Mutations in a minibinder designed against Ruegeria pomeroyi D-aminoacyl-tRNA deacylase

The starting design is an 89-residue minibinder that rests mainly two helices and a loop against D-aminoacyl-tRNA deacylase from Ruegeria pomeroyi. All structures and binding outcomes here are computed predictions, not experimental measurements.

Target sequence: MRALIQRVSHASVTVDGVVVGQTGPGLLVLVCAMAGDGEAQADQLAAKIARLRIFKDEAGKMNRSVLDIGGAALVVSQFTLAADTRSGNRPGFSSAAPPAEGERIYEYFAAQLAAQGVPVETGRFGADMKVELLNDGPVTIWMDI

Starting binder sequence: GKKTVIIDAQSEERIKTLKELEKNLSVFPKMEAKVDGKRLTIRYDDDKSPSGTLMLESFLDKLAKKGLVERSEVDKFLAGPDEVTIPLN

Predicted complex (target, then binder):
């Protein structure tokens, strides 16, 4: 299960001119279920993201998690994180979970991140999403569980 | 713009493949996929369903790699006609 995590001062998702999810200080989490991923991968990813120490402490060192700062997360499905770019300039996505299973695992992951104590809002699976963010850093972390 | 992709199964044994495509394409809000007999009809606006369009491209590529769709038919689809009919072997 893959995630691209950005530390944000704010982020939002708009679908058809309407904001469907947003966050203040915290995380934008772009996430993709890979073929063969199950609840175990989602559980592990949710636990790691909730405890990822990328927020500054009082000394200016990245010793705080999103939990430590009382921050929130905006979780957005992004199956293009499965892109295989090793051959030619047209990316393949065959390693992504089938969309129906991908939606189920995405929803499960979002619920598990919320169960860790992080307030979670979501995008809309499979929609034409406009994602706006301010990456506060920048700080961008790749996870492949 | 508005697109129609028709996938015509050449045998009854391919109907399960059409139903799997229907299931997985139907999760995209702006994409309509419907199986009727040996025919899957997919209707969408590629400006309004970029993720569904990419997934349809990925499915067609996967079918071509398995020899179930001719590569020339995938290339015809990628050329962006408003309507295309693709045999599923």
């Amino acid at each position: 299960m893959r995630a691209l995590i950005q530390r944000v001062s704010h982020a939002s998702v708009t679908v058809d001119g309407v904001v469907v999810g947003q966050t203040g200080p915290g995380l934008l989490v772009l996430v993709c279920a890979m073929a063969g991923d199950g609840e175990a991968q989602a559980d592990q990813l949710a636990a790691k993201i909730a405890r990822l120490r990328i927020f500054k402490d009082e000394a200016g060192k990245m010793n705080r998690s999103v939990l430590d700062i009382g921050g929130a997360a905006l979780v957005v499905s992004q199956f293009t994180l499965a892109a295989d770019t090793r051959s030619g300039n047209r990316p393949g996505f065959s390693s992504a979970a089938p969309p129906a299973e991908g939606e189920r695992i995405y929803e499960y992951f979002a619920a598990q991140l919320a169960a860790q104590g992080v307030p979670v809002e979501t995008g809309r699976f499979g929609a034409d999403m406009k994602v706006e963010l301010l990456n506060d850093g920048p700080v961008t972390i790749w996870m492949d569980i | 713009g508005k697109k129609t992709v028709i996938i015509d199964a050449q045998s009854e044994e391919r109907i399960k493949t059409l139903k799997e495509l229907e299931k997985n394409l139907s999760v995209f809000p702006k994409m309509e996929a419907k199986v009727d007999g040996k025919r899957l009809t997919i209707r969408y606006d590629d400006d309004k369903s970029p993720s569904g369009t990419l997934m349809l491209e990925s499915f067609l590529d996967k079918l071509a790699k398995k020899g179930l769709v001719e590569r020339s038919e995938v290339d015809k689809f990628l050329a962006g006609p408003d309507e295309v009919t693709i045999p599923l072997n």

The binder's Asn24, Val27, Phe28, Met55 and Phe59 gather around target Pro99, while its Ser51, Leu54 and Met55 meet target Phe79. Binder Pro29 and Pro50 lie along the target's Gly126 to Asp128 loop. Salt bridges join binder Lys30 to target Asp16 and binder Glu57 to target Arg90. Each mutant is made from and compared with the baseline, the best design so far.

Mutating binder phenylalanine 28 to tyrosine is predicted to impair binding severely. Phe28 lies against target Pro99 and Gly126, and the mutant cannot be placed reliably. The site may have no room or polar partner for the added hydroxyl.

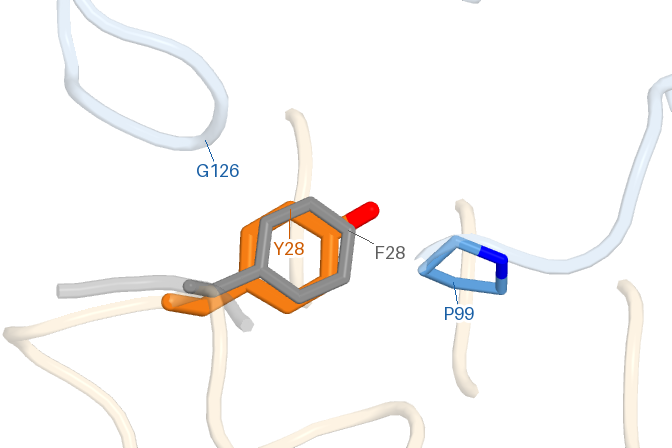
Phenylalanine 28 to tyrosine, with the old side chain gray, the new one orange, and target Pro99 and Gly126 blue. Each close-up shows one of several predicted models, with close polar atoms joined by dashes; the description keeps to bonds found in a majority of the models.

The calculation favors the combination of proline 29 to glutamine, proline 50 to glutamate and aspartate 82 to proline. Gln29 reaches target Arg124 and forms a backbone-to-backbone hydrogen bond with target Gly126. The Glu50 backbone bonds to target Asp128 despite their like charges, and binder Ser51 gains hydrogen bonds to the same aspartate. Position 82 has no lasting contact in either form. Replacing the prolines frees backbone amides to donate hydrogen bonds, a plausible source of the gain, although no mutation is isolated. All three enter the baseline.

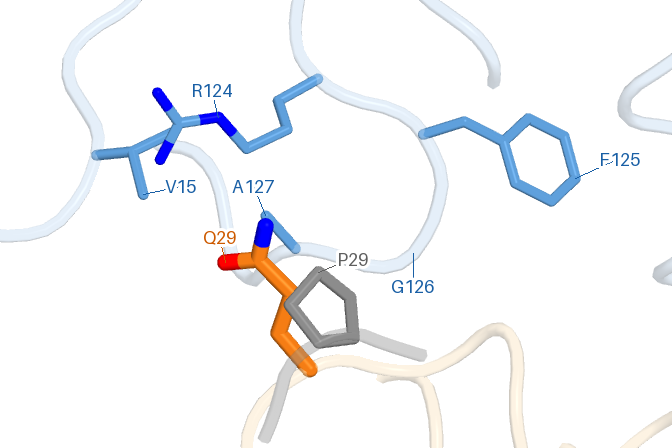
Proline 29 to glutamine, beside target Arg124, Gly126 and Ala127.

Changing serine 51 to glycine, lysine 65 to asparagine and leucine 78 to aspartate is strongly disfavored. Gly51 loses the serine's bonds to target Asp128 and only grazes target Phe79, and binder Asn24 and Glu50 also lose hydrogen bonds. Asp78 gains a salt bridge to target Arg90, while position 65 stays off the interface. The lost bonds, perhaps with a helix loosened by glycine, appear to outweigh the new bridge.

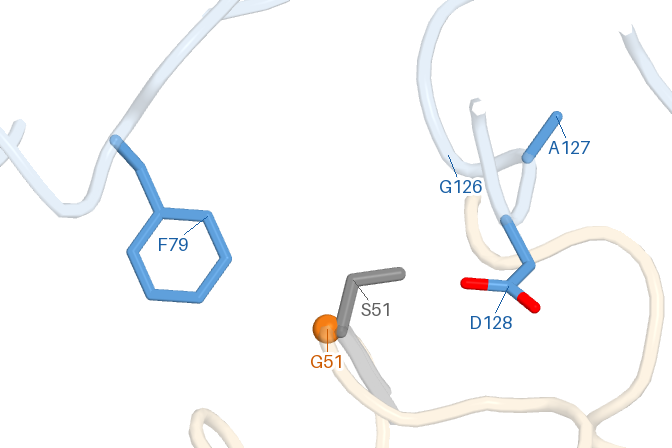
Serine 51 to glycine, near target Phe79 and Asp128.

Tyrosine 44 to phenylalanine leaves predicted binding about the same and is not kept. Neither ring at this strand position engages the target steadily, although binder Asn24 loses touch with target Pro98.

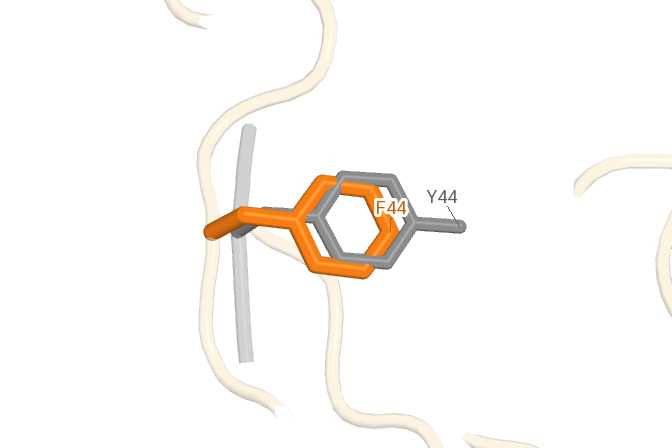
Tyrosine 44 to phenylalanine, with no target residue close enough to show.

A mutant with asparagine 24 to valine, phenylalanine 28 to methionine and phenylalanine 59 to isoleucine is predicted to bind far more poorly. All three original residues touch target Pro99, Phe28 also reaches target Phe79, and Asn24 bonds to the backbone of target Ala100. No dependable arrangement emerges for the mutant, suggesting that hydrophobicity alone cannot replace this fit.

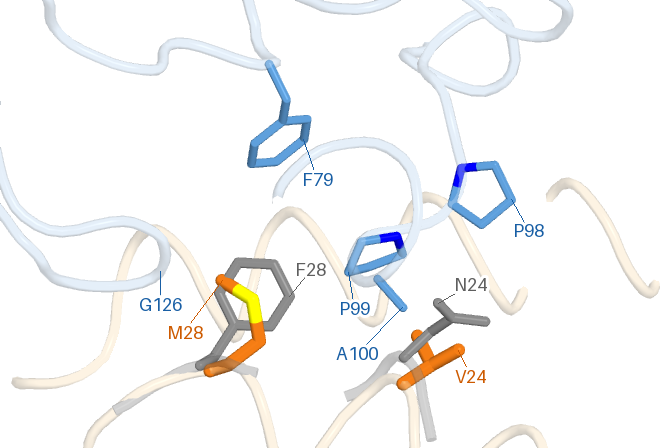
Asparagine 24 to valine and phenylalanine 28 to methionine, around target Phe79, Pro99 and Ala100.

The calculation heavily disfavors glutamate 50 to asparagine together with glutamate 57 to tryptophan. Asn50 keeps the backbone bond to target Asp128. Position 57 trades its salt bridge with target Arg90 for contact along target Ala96 to Pro99, and the binder sits differently, possibly to accommodate the bulky indole.

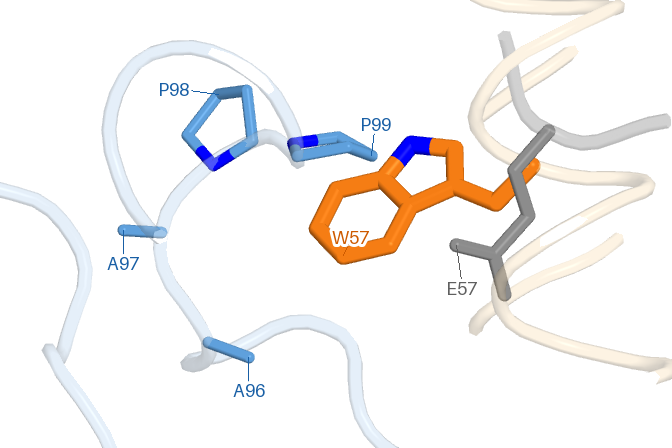
Glutamate 57 to tryptophan by target Ala96 to Pro99, with the earlier binder superimposed on the mutant.

Alone, glutamate 50 to asparagine is predicted to impair binding. Its backbone bond to target Asp128 survives, but its packing there and the backbone bond from binder Ser51 are lost. Binder Asn24 and Phe28 also part from target Pro98 and Phe79, respectively. Glutamate may therefore help seat the helix despite its charge. The milder loss here implies that Trp57 adds harm in the preceding pair.

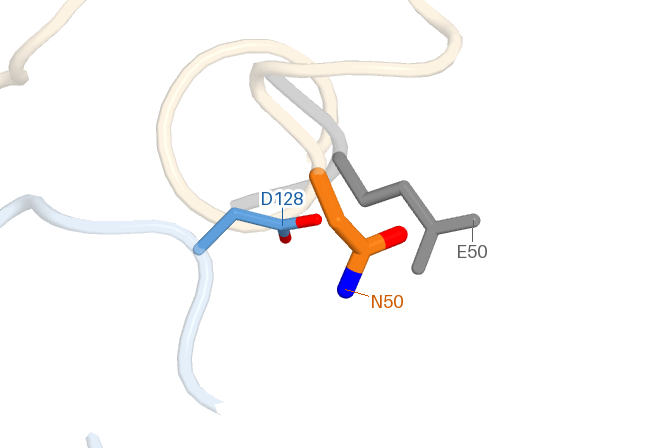
Glutamate 50 to asparagine, next to target Asp128.

Glutamine 29 to leucine with lysine 48 to aspartate is slightly disfavored. Leu29 retains the backbone bond to target Gly126 but no longer packs against that residue. Position 48 only brushes target Asp128 before and after. Repulsion between the aspartates could contribute, but the two mutations cannot be separated.

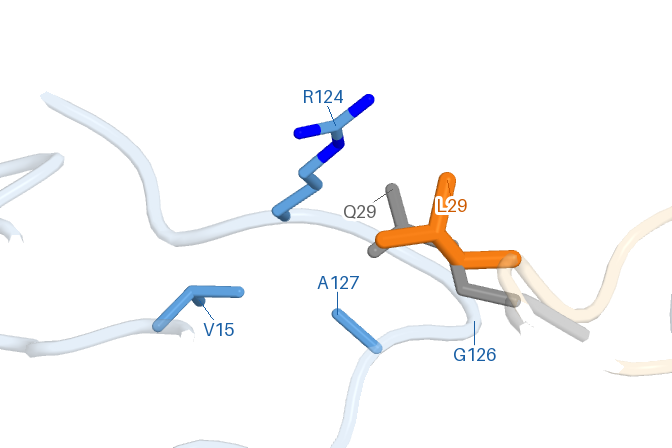
Glutamine 29 to leucine, alongside target Arg124, Gly126 and Ala127.

Pairing asparagine 24 to tyrosine with phenylalanine 28 to serine greatly impairs predicted binding. The original residues cover target Pro99 and its neighbors, whereas the mutant has no trustworthy placement. Serine probably leaves a gap where the ring sat, and tyrosine may crowd the asparagine's site.

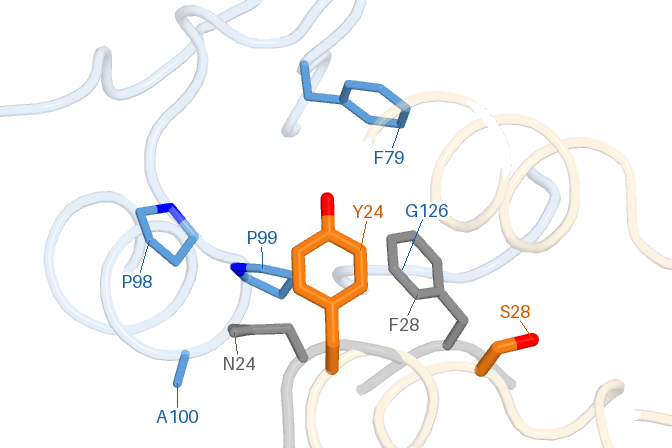
Asparagine 24 to tyrosine and phenylalanine 28 to serine, with target Phe79 and Pro98 to Ala100.

The calculation is roughly indifferent to glutamine 29 to valine, serine 58 to aspartate and glycine 80 to asparagine, made together. Val29 loses target Arg124 but preserves the backbone bond to target Gly126. Asp58 adds a hydrogen bond to the backbone of target Phe93, binder Lys62 meets target Ser94, and position 80 remains unengaged. These gains and losses may cancel or simply be minor, and the baseline stands.

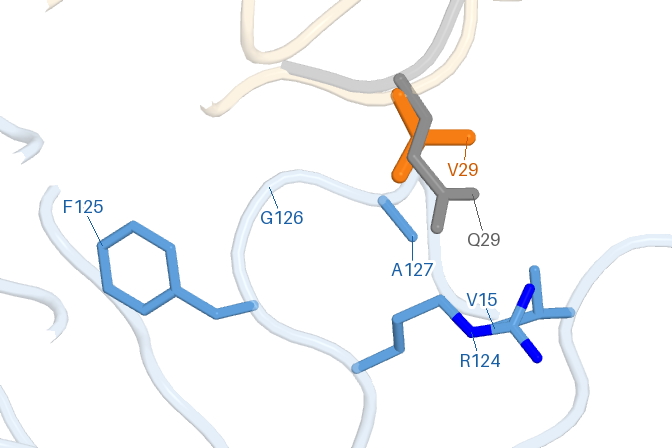
Glutamine 29 to valine, by target Arg124 to Ala127.

Predicted binding hardly shifts with lysine 30 to phenylalanine, which is not retained. The salt bridge to target Asp16 becomes a packing contact, and binder Val27 loses target Phe125. Binder Gln29 gains a hydrogen bond to that aspartate, perhaps compensating.

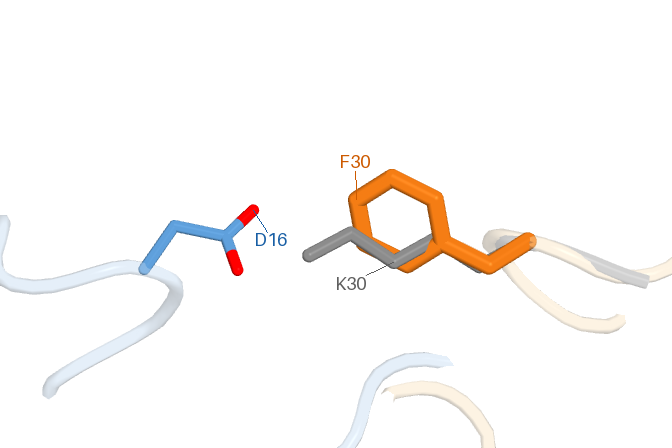
Lysine 30 to phenylalanine, beside target Asp16.

Together, phenylalanine 28 to asparagine, aspartate 47 to asparagine and serine 51 to arginine are predicted to impair binding sharply. The mutant cannot be positioned with confidence. Asp47 only skims target Asp128, so likelier causes are removal of the ring from target Pro99 and a long arginine where the small serine bonded to Asp128.

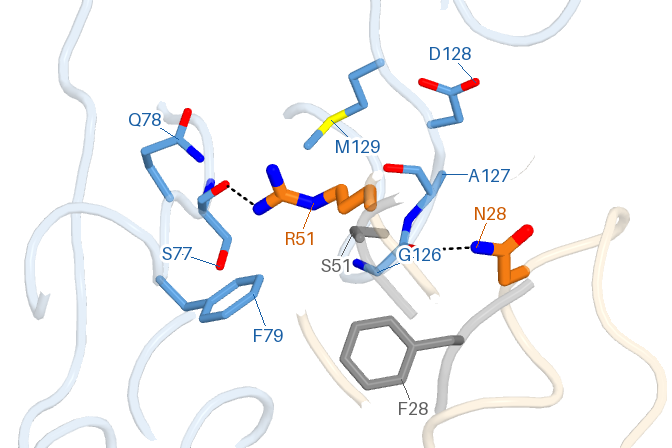
Serine 51 to arginine and phenylalanine 28 to asparagine, near target Phe79, Gly126 and Asp128.

Glutamine 29 to threonine plus leucine 78 to tyrosine is neutral in the calculation and is not carried forward. Thr29 keeps just the backbone bond to target Gly126, suggesting that the main chain matters most here. Tyr78 leans on target Arg90 as leucine did, while binder Glu57 loses its salt bridge.

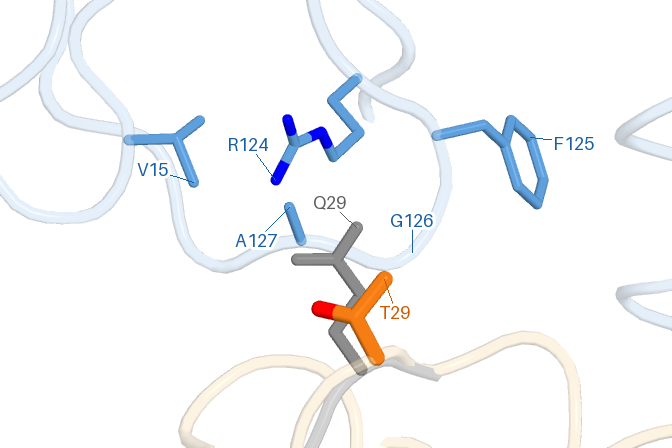
Glutamine 29 to threonine, along target Arg124 to Ala127.

Leucine 54 to methionine is predicted to improve binding slightly and joins the baseline. The side chain stays on target Phe79 and exchanges target Phe93 for Thr80. Unbranched, flexible methionine may follow this surface a little better.

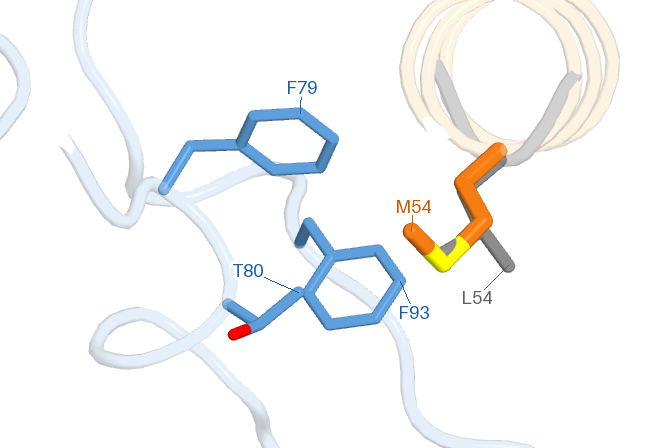
Leucine 54 to methionine, among target Phe79, Thr80 and Phe93.

Serine 49 to threonine with lysine 62 to aspartate is favored by the calculation, and both are kept. Thr49 gives up a backbone hydrogen bond to target Asp128 for a glancing contact. Asp62 just reaches target Ser94, whereas lysine had no stable partner. These contacts do not explain the gain.

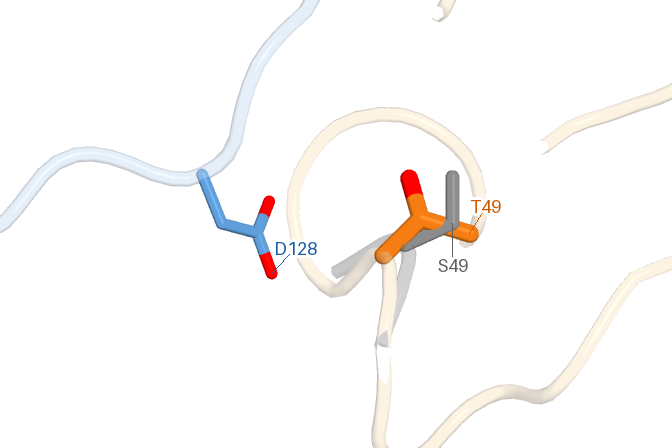
Serine 49 to threonine, near target Asp128.

This mutant is the best design overall, carrying Gln29, Thr49, Glu50, Met54, Asp62 and Pro82. It is predicted to bind far better than the start, with moderate confidence in the modelled interface.

Final binder sequence: GKKTVIIDAQSEERIKTLKELEKNLSVFQKMEAKVDGKRLTIRYDDDKTESGTMMLESFLDDLAKKGLVERSEVDKFLAGPPEVTIPLN

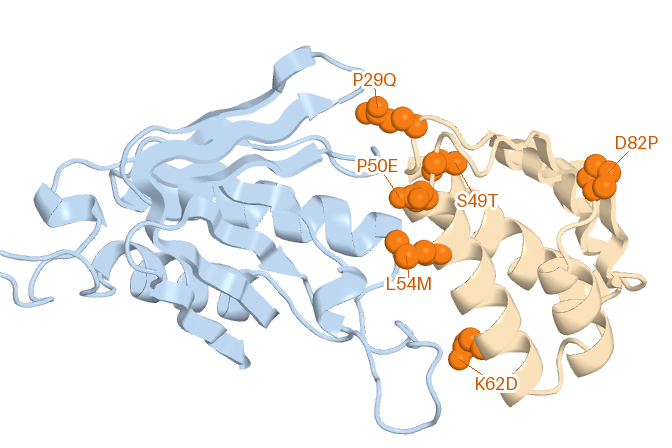
The final complex, with the target pale blue, the binder pale orange and the changed side chains as orange spheres.

The predictions favor a close-fitting nonpolar surface over target Pro99 and Phe79, supplied by binder Val27, Phe28, Met54, Met55 and Phe59, with Asn24 bonding to the backbone of target Ala100. They also favor a free backbone amide at binder position 29 for target Gly126, and Glu50 with a small, hydrogen-bonding Ser51 at target Asp128. Binder positions 29, 30 and 78 accept some variety, and neither starting salt bridge appears essential. The calculations argue against asparagine at 50 and tryptophan at 57. They disfavor every mutant that replaces Phe28, Asn24 or Ser51, although of these only Phe28 is tested alone.